# Building a minibinder against a TapY2 family protein, swap by swap

The target is a TapY2 family type IVa secretion system protein from *Thalassotalea*, possibly just one domain of it. The binder is an 82-residue minibinder.

Target sequence: MVIRTLICLTALFCSTNALAAQKQEMKCYVKDATGVDGIYLINSLQARIPYLKTDLVGKKFTKGLAKNRRIEQVVECVKETDEFDNVIARQLDRQTLR

Starting binder sequence: GDLVEVYFDDGGVEYPPFSARASSTRRIFRSIAREIKRIDPSATTATLDATIYQYRVENGRARFIAERNYHLRLDGNRVRAQ

Structure prediction before any mutation:
Amino acid sequence: MVIRTLICLTALFCSTNALAAQKQEMKCYVKDATGVDGIYLINSLQARIPYLKTDLVGKKFTKGLAKNRRIEQVVECVKETDEFDNVIARQLDRQTLR
Amino acid sequence: GDLVEVYFDDGGVEYPPFSARASSTRRIFRSIAREIKRIDPSATTATLDATIYQYRVENGRARFIAERNYHLRLDGNRVRAQ
């Protein structure tokens, strides 16, 4: 029966999709409007990785000493385990706590 | 170590933010576990979201280095990122 097959496939696909909806640790070299730069670390859904450079623009730091700063530019995003191509990003990345 | 600020974003229990000096992620997680246990000594399992800001302090000024966003799990006396 098509409905029963669809329900079974949906349940199997939901389980498979939950496992396939893996996150990837990403790091992005970003700048605010004054040119101050930093590293933004995020555990991103795989499906959102191609959009990180756009998704992060306009995001505000809402707390702490960084309050009211906003990401104006995303220069480069890579997997957390990869090296940035940008030299400044590599220098900043070496300062991040591991 | 660098200056870190730790903020929590959960829907149930409000843990107060805190700051610390840290030289590693392990030390930050240890500090988070300590704060959770200070507030609720009976806690053995919990999930919570944290935003961690890292600054380098130079000549009395804090320079932003990084923001991290973690989904955290307390398991016993230890905190881990998920």
């Amino acid at each position: 029966m098509v409905i029963r097959t669809l329900i079974c496939l949906t349940a199997l696909f939901c389980s498979t999709n939950a496992l396939a909806a893996q996150k990837q640790e990403m790091k992005c070299y970003v700048k605010d409007a004054t040119g101050v730069d930093g590293i933004y670390l995020i555990n991103s859904l795989q499906a959102r990785i191609p959009y990180l450079k756009t998704d992060l623009v306009g995001k505000k730091f809402t707390k702490g000493l960084a309050k009211n700063r906003r990401i104006e530019q995303v220069v480069e995003c890579v997997k957390e385990t990869d090296e940035f191509d940008n030299v400044i990003a590599r220098q900043l990345d070496r300062q991040t706590l591991r | 170590g660098d200056l870190v600020e730790v903020y929590f974003d959960d829907g149930g229990v409000e843990y107060p933010p805190f700051s610390a000096r840290a030289s590693s992620t392990r030390r930050i997680f240890r500090s988070i576990a300590r704060e959770i246990k200070r507030i609720d000594p009976s806690a053995t399992t919990a999930t919570l979201d944290a935003t961690i800001y890292q600054y380098r302090v130079e000549n009395g000024r804090a320079r932003f280095i990084a923001e991290r966003n973690y989904h955290l799990r307390l398991d016993g006396n230890r905190v881990r990122a998920q």

No lab work stands behind this post: the structures and the effects on binding are all model predictions.

## The site

The target offers an exposed strand, D37 to N43, with F61 close by. Beside it lie a loop, K63 to A66, and the chain's tail, where L92 and Q95 lead into T96, L97 and R98.

The starting binder lays its fourth strand along the target strand, with backbone H-bonds from I65 to I39 and from E67 to I39 and L41. Its first strand, through E5 and Y7, meets the target loop. Its third strand, through Y53, Q54, Y55 and R56, spans the loop and the tail.

Each variant below is compared with the baseline, the best design so far.

## Y55F, A62E and R63T

In the baseline, Y55 packs on target L65 and its side chain H-bonds to the backbone of L65 and A66. A62 only grazes L65, and R63 H-bonds to Q95.

Judged on its own, this variant may well bind the target much less tightly than the baseline, by the model's prediction. The new side chains get no trustworthy placement. One possible factor is that threonine is too short to replace arginine's reach to Q95. The baseline stands.

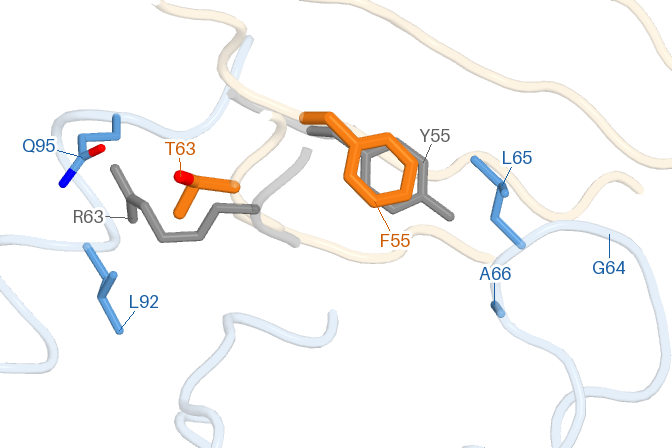
Close-up of Y55F and R63T near target residues G64, L65, A66, L92 and Q95, with the old side chains gray, the new ones orange and the target blue. Here and below, any dashes link polar atoms that lie close in one sampled model; some don't hold up in repeat predictions, and the text doesn't count them.

## Q54F, I65M and H71D

The Q54 side chain H-bonds to the backbone of target Q95 and L97 and packs on T96 and L97. I65 packs on Q95 and T96 while its backbone pairs with I39. H71 H-bonds to K23.

What happens to predicted binding with these swaps is that it goes down. The modelled contacts are too uncertain to read, but phenylalanine cannot make glutamine's side-chain H-bonds, which may contribute. The baseline is unchanged.

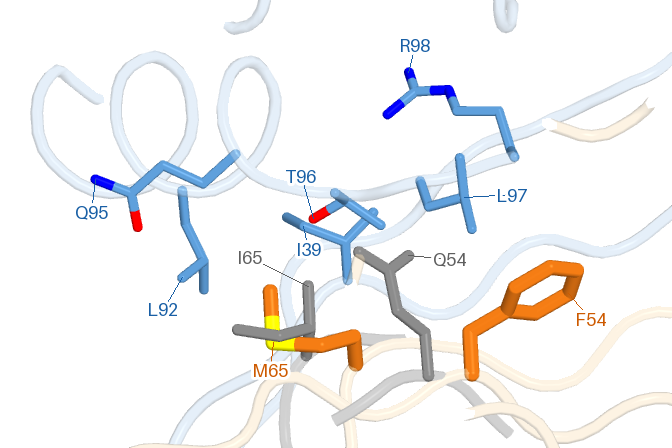
Close-up of Q54F and I65M near target residues I39, L92, Q95, T96, L97 and R98.

## S24W, Q54F, R56L and I65Y

Q54F returns with new partners. S24 lightly touches target L97 and R98, R56 H-bonds to and packs on Q95, and I65 has the role just described.

Together the swaps likely make a far looser binder than the baseline, the model predicts. It offers no reliable pose for the replacements. Leucine at 56 and phenylalanine at 54 both give up side-chain H-bonding, a plausible part of the loss. None of the four is kept.

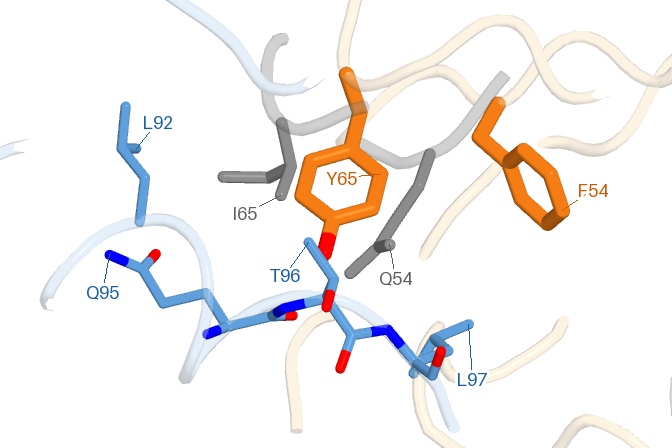
Close-up of Q54F and I65Y, laid onto the earlier design's pose, near target residues L92, Q95, T96 and L97.

## A22P, Q54Y and H71R

A22 sits at the edge of the interface, brushing target L97. Q54 holds the backbone of Q95 and L97, and H71 H-bonds to K23.

This combination probably impairs binding badly, according to the prediction. Where the new side chains go is unclear. Arginine at 71 would put a positive charge near positive K23, which may hurt, though any of the three could be responsible. The baseline stays.

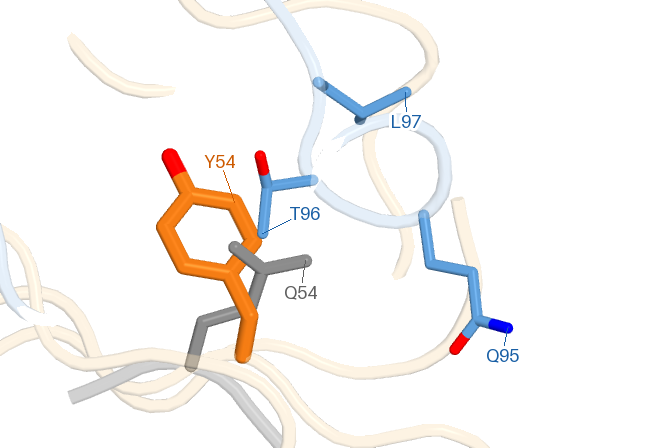
Close-up of Q54Y near target residues Q95, T96 and L97.

## Y7L, R63H and F64L

Y7 packs on target K63 and G64, and its side chain H-bonds to the backbone of G64. R63 H-bonds to Q95. F64 packs on G38 and F61.

If these swaps are made, the binder is predicted to bind the target much worse. No new contact can be read with confidence. Two aromatic rings leave the interface at once, and that loss of flat, greasy surface is a likely contributor. The baseline carries on as before.

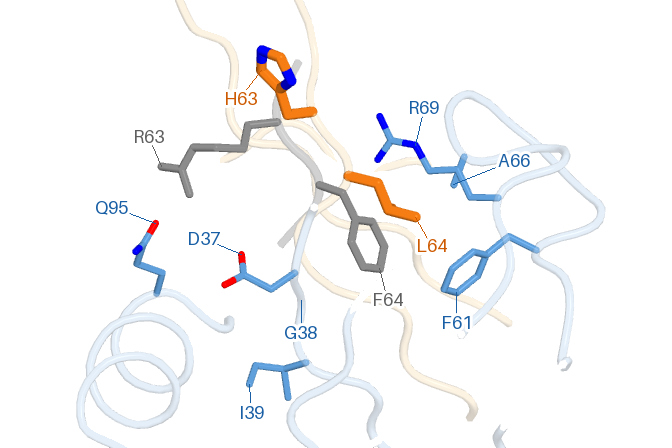
Close-up of R63H and F64L, laid onto the earlier design's pose, near target residues D37, G38, I39, F61, A66, R69 and Q95.

## Y15V, A43V, R56Q and H71T

Y15 and A43 have no steady contact with the target. R56 H-bonds to and packs on Q95, and H71 H-bonds to K23.

Judged on its own, this variant may well bind the target more tightly than the baseline, the model predicts. Q56 keeps the H-bond to Q95 but not the packing, T71 lets go of K23, and the two valines touch nothing. The contacts don't explain the gain. All four swaps are carried forward.

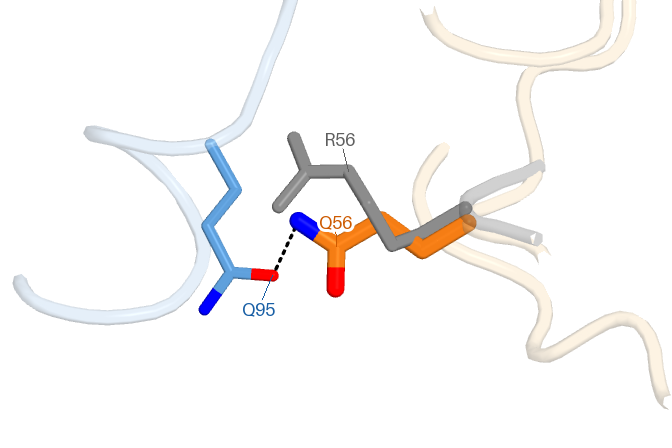
Close-up of R56Q near target residue Q95.

## E5Y, I65A and R68T

E5 packs on target G64 and L65, and its side chain H-bonds to the backbone of L65. I65 now packs on L92 as well as Q95 and T96. R68 packs on L41 and L97 and H-bonds to the backbone of L97, with R98's like charge nearby.

What happens to predicted binding is that it drops a long way. The model is unsure where the new residues sit. Alanine is much smaller than isoleucine, so it probably covers less of the target. The baseline holds.

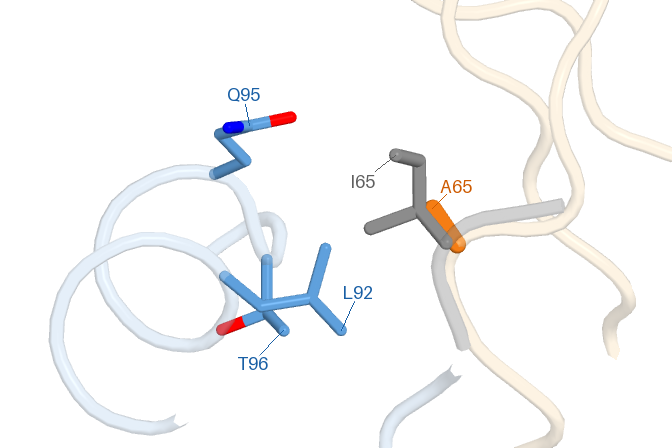
Close-up of I65A, laid onto the earlier design's pose, near target residues L92, Q95 and T96.

## E5V, T25W, Q54E and Y55G

E5 and Y55 both work on the target loop around L65. T25 packs on L97 and R98 and H-bonds to the backbone of R98. Q54 grips the backbone of Q95 and L97.

This set likely makes the binder far looser than the baseline, as modelled. The interface around the swaps cannot be drawn reliably. Glycine has no side chain with which to pack on L65, one probable cost among several. Nothing is kept.

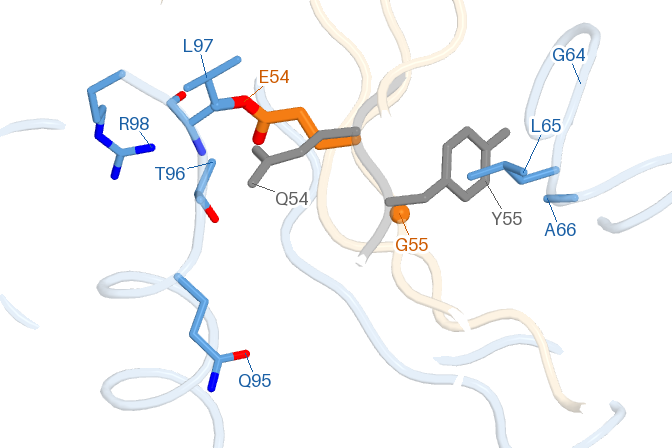
Close-up of Q54E and Y55G near target residues G64, L65, A66, Q95, T96, L97 and R98.

## Y7F, Y53N and N69L

Y7 packs on target K63 and G64 and H-bonds to the backbone of G64. Y53 packs on K63 and A66. The N69 side chain H-bonds to the backbone of L41.

The trio probably improves binding, the model predicts. F7 keeps its packing without the H-bond, N53 H-bonds to the backbone of K63, and L69 lightly touches Y40 and L41. Elsewhere, Y55 loses its H-bond to L65 and I65 its packing on T96. The contacts give no clear reason for the gain. F7, N53 and L69 join the baseline.

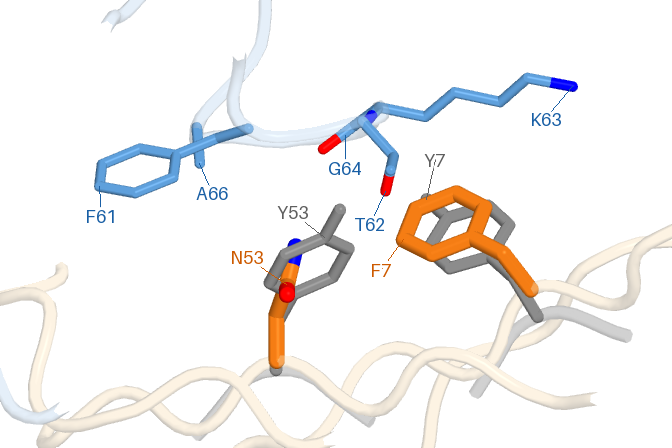
Close-up of Y7F and Y53N near target residues F61, T62, K63, G64 and A66.

## Q54R, F64H and E67L

Q54 still holds the tail. F64 packs on target G38, F61 and R69. E67 packs on Y40 while its backbone pairs with I39 and L41.

If these swaps are made, the binder is predicted to bind the target far worse. The new side chains have no dependable position. Histidine keeps a ring but is more polar than phenylalanine, perhaps a poor trade beside F61. The baseline is untouched.

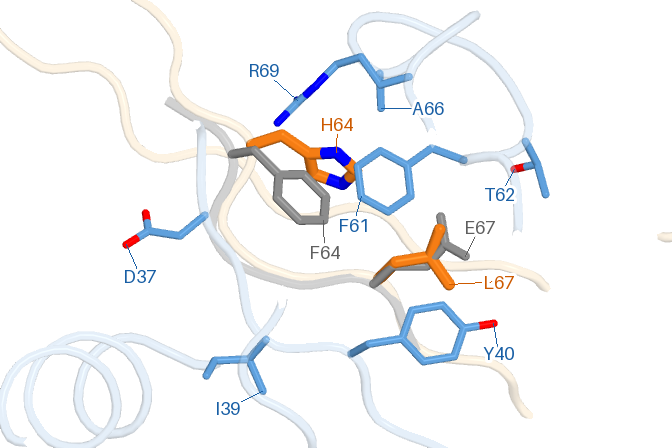
Close-up of F64H and E67L, laid onto the earlier design's pose, near target residues D37, I39, Y40, F61, T62, A66 and R69.

## I52V, Y55F and A62P

I52 has no steady target contact. Y55 packs on target L65 and H-bonds to the backbone of A66. A62 grazes L65.

Judged on its own, this variant may well bind the target more tightly than the baseline, by prediction. F55 gives up the H-bond but still packs on L65, and P62 now packs there too. More nonpolar contact with L65 may help, though the swaps are not separated. V52, F55 and P62 are carried forward.

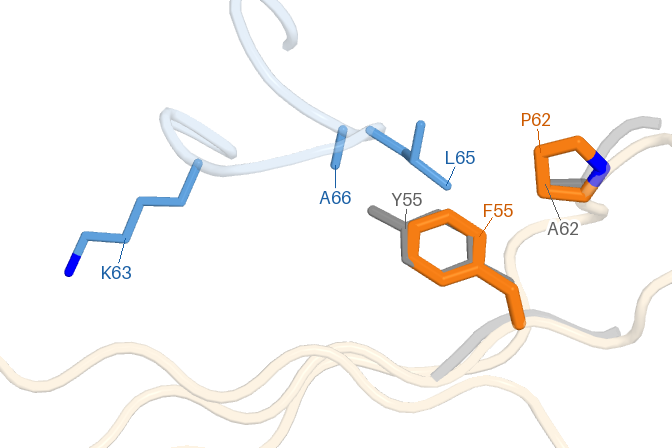
Close-up of Y55F and A62P near target residues K63, L65 and A66.

## L3Y, S23A, A66K and L69F

L3 and S23 graze target L65 and L97 respectively. A66 packs on I39 and T96. L69 packs on Y40, and its backbone pairs with L41.

What happens to predicted binding here is a large fall. The modelled placements are not solid enough to interpret. Lysine is long and charged where alanine was small and nonpolar, a likely misfit. The baseline remains.

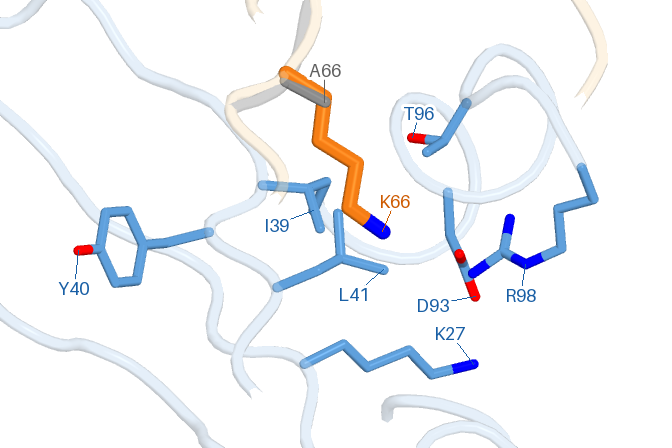
Close-up of A66K, laid onto the earlier design's pose, near target residues K27, I39, Y40, L41, D93, T96 and R98.

## R26E, T45V and L48F

None of these three residues has a steady contact with the target.

The swaps likely make the binder neither tighter nor looser than the baseline, the model predicts. The new residues touch nothing either. F7 and T51 do gain packing on target T62, and E67 a side-chain H-bond to its backbone, with no visible benefit. Distance from the interface probably explains the small effect. The baseline is not replaced.

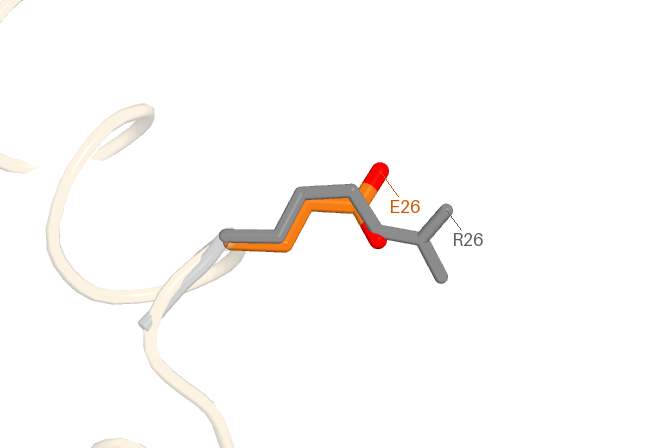
Close-up of R26E, with no target residue near enough to be drawn.

## A22Y, S24D and I65Y

A22 and S24 both brush target L97, S24 also R98. I65 packs on Q95, with its backbone paired to I39.

This variant probably impairs binding severely, as predicted. Y65 keeps the backbone pairing, packs on T96 and H-bonds to the backbone of Q95. E67 gains a salt bridge with K59. Yet Q54 loses its H-bonds to Q95 and L97 and its packing on T96. The bulkier tyrosine may crowd out Q54. The earlier residues stay.

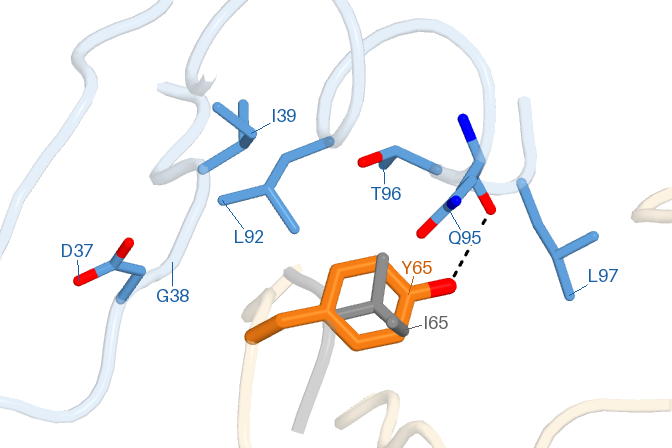
Close-up of I65Y near target residues D37, G38, I39, L92, Q95, T96 and L97.

## E5R, S24N, I65Q and A66I

E5 holds the loop at target L65, S24 skims the tail, I65 packs on Q95, and A66 packs on I39 and T96.

If these swaps are made, the binder is predicted to bind the target much worse. The model commits to no clear arrangement. Glutamine is more polar than isoleucine, and isoleucine is bulkier than alanine, so both neighbors may fit less well. The baseline survives intact.

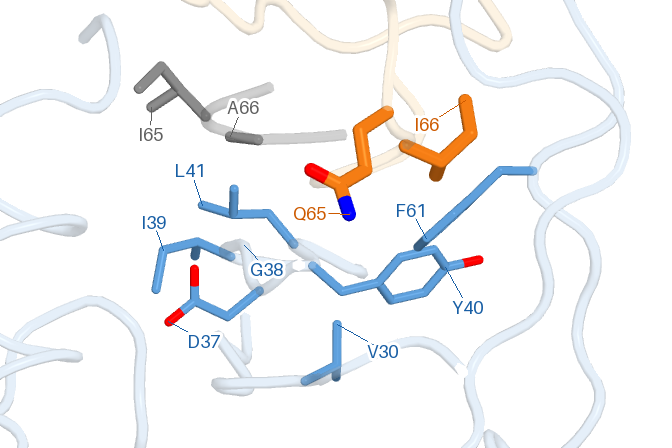
Close-up of I65Q and A66I, laid onto the earlier design's pose, near target residues V30, D37, G38, I39, Y40, L41 and F61.

## A22P, Q54Y, A66R and L69D

A22P and Q54Y reappear, now alongside A66, which packs on target I39 and T96, and L69, which packs on Y40.

Judged on its own, this variant may well bind the target far less tightly than the baseline, the model predicts. Its new contacts cannot be trusted. Arginine and aspartate bring charge to two nonpolar positions, a probable penalty. All four swaps are dropped.

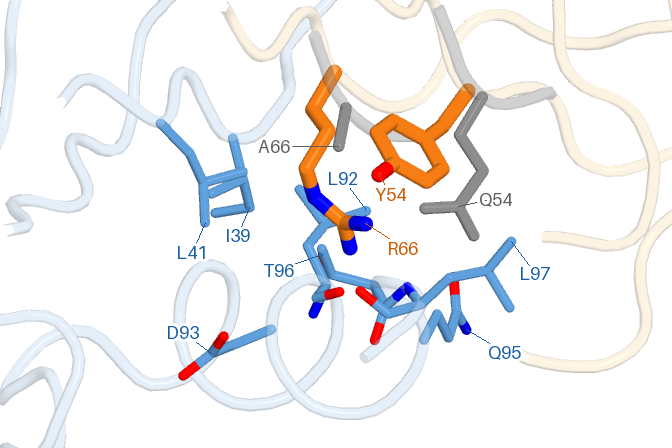
Close-up of Q54Y and A66R, laid onto the earlier design's pose, near target residues I39, L41, L92, D93, Q95, T96 and L97.

## F64I, L69R and Q82I

F64 packs on target G38 and F61, L69 packs on Y40, and Q82 just reaches N43.

What happens to predicted binding is that it goes down sharply. The resulting contacts are left unresolved. Isoleucine is greasy but has no aromatic ring to set against F61, which may matter. The baseline is kept.

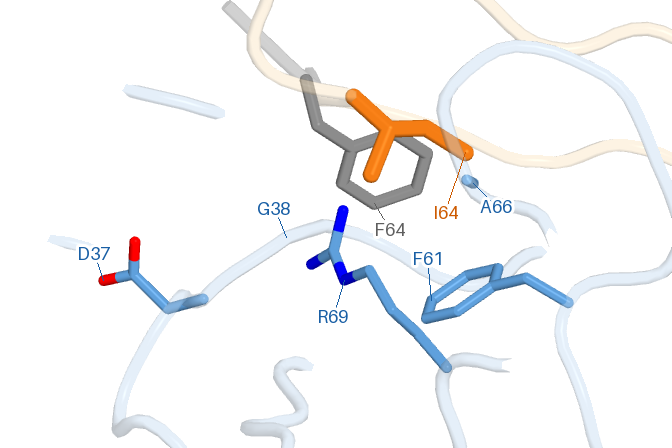
Close-up of F64I near target residues D37, G38, F61, A66 and R69.

## A22K, Q56H and A66L

A22 brushes target L97, Q56 lightly touches Q95, and A66 packs on I39 and T96.

The swaps likely make a much looser binder than the baseline, by the model's estimate. It cannot settle the new side chains. Leucine is nonpolar like alanine but larger, so limited room at 66 is a reasonable suspicion. The baseline is again unchanged.

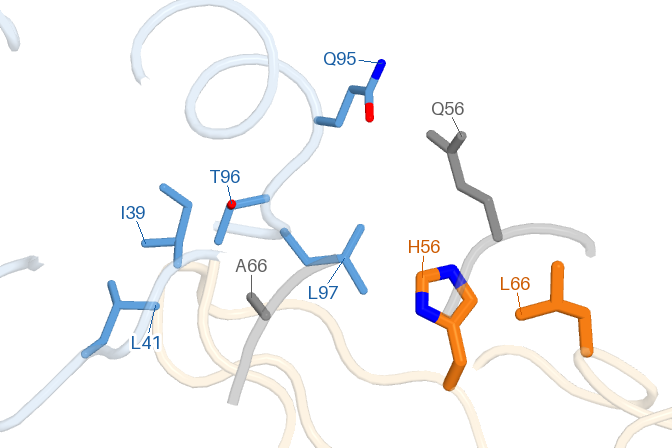
Close-up of Q56H and A66L, laid onto the earlier design's pose, near target residues I39, L41, Q95, T96 and L97.

## The final design

The best design is the baseline set by I52V, Y55F and A62P, on top of Y7F, Y53N and N69L and, before them, Y15V, A43V, R56Q and H71T. It is predicted to bind far more tightly than the start.

Final binder sequence: GDLVEVFFDDGGVEVPPFSARASSTRRIFRSIAREIKRIDPSVTTATLDATVNQFQVENGRPRFIAERLYTLRLDGNRVRAQ

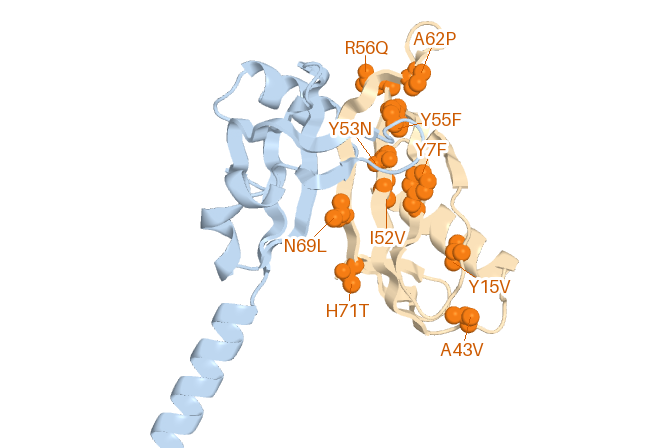
The whole final complex, with the target pale blue, the binder pale orange and the side chains that differ from the start shown as orange spheres.

## What this target wants from a binder

The predictions favor a fourth strand that pairs with the target strand at I39 and L41. Within it, position 64 favors phenylalanine against G38 and F61: leucine, isoleucine and histidine all appear only in losing variants. Position 65 favors isoleucine over anything smaller, more polar or aromatic, and even methionine sits in a losing set. Position 66 favors small alanine, since every larger residue tried comes with a large predicted loss. Position 69 favors leucine near Y40, while charged replacements look risky.

At the tail, Q54 seems worth protecting: its side chain holds the backbone of Q95 and L97, and no variant that replaces it does well. Glutamine at 56 is acceptable.

At the loop, the predictions favor E5 for its H-bond to L65's backbone, phenylalanine at 7 and 55, asparagine at 53 and proline at 62. The tyrosine hydroxyls at 7 and 55 appear dispensable in the right company, though Y55F also features in a losing set.

What to avoid, then, is bulk at 66, lost aromatic surface at 64 and any trade of Q54. Because swaps always came in groups, these are patterns across variants, not proof about single residues.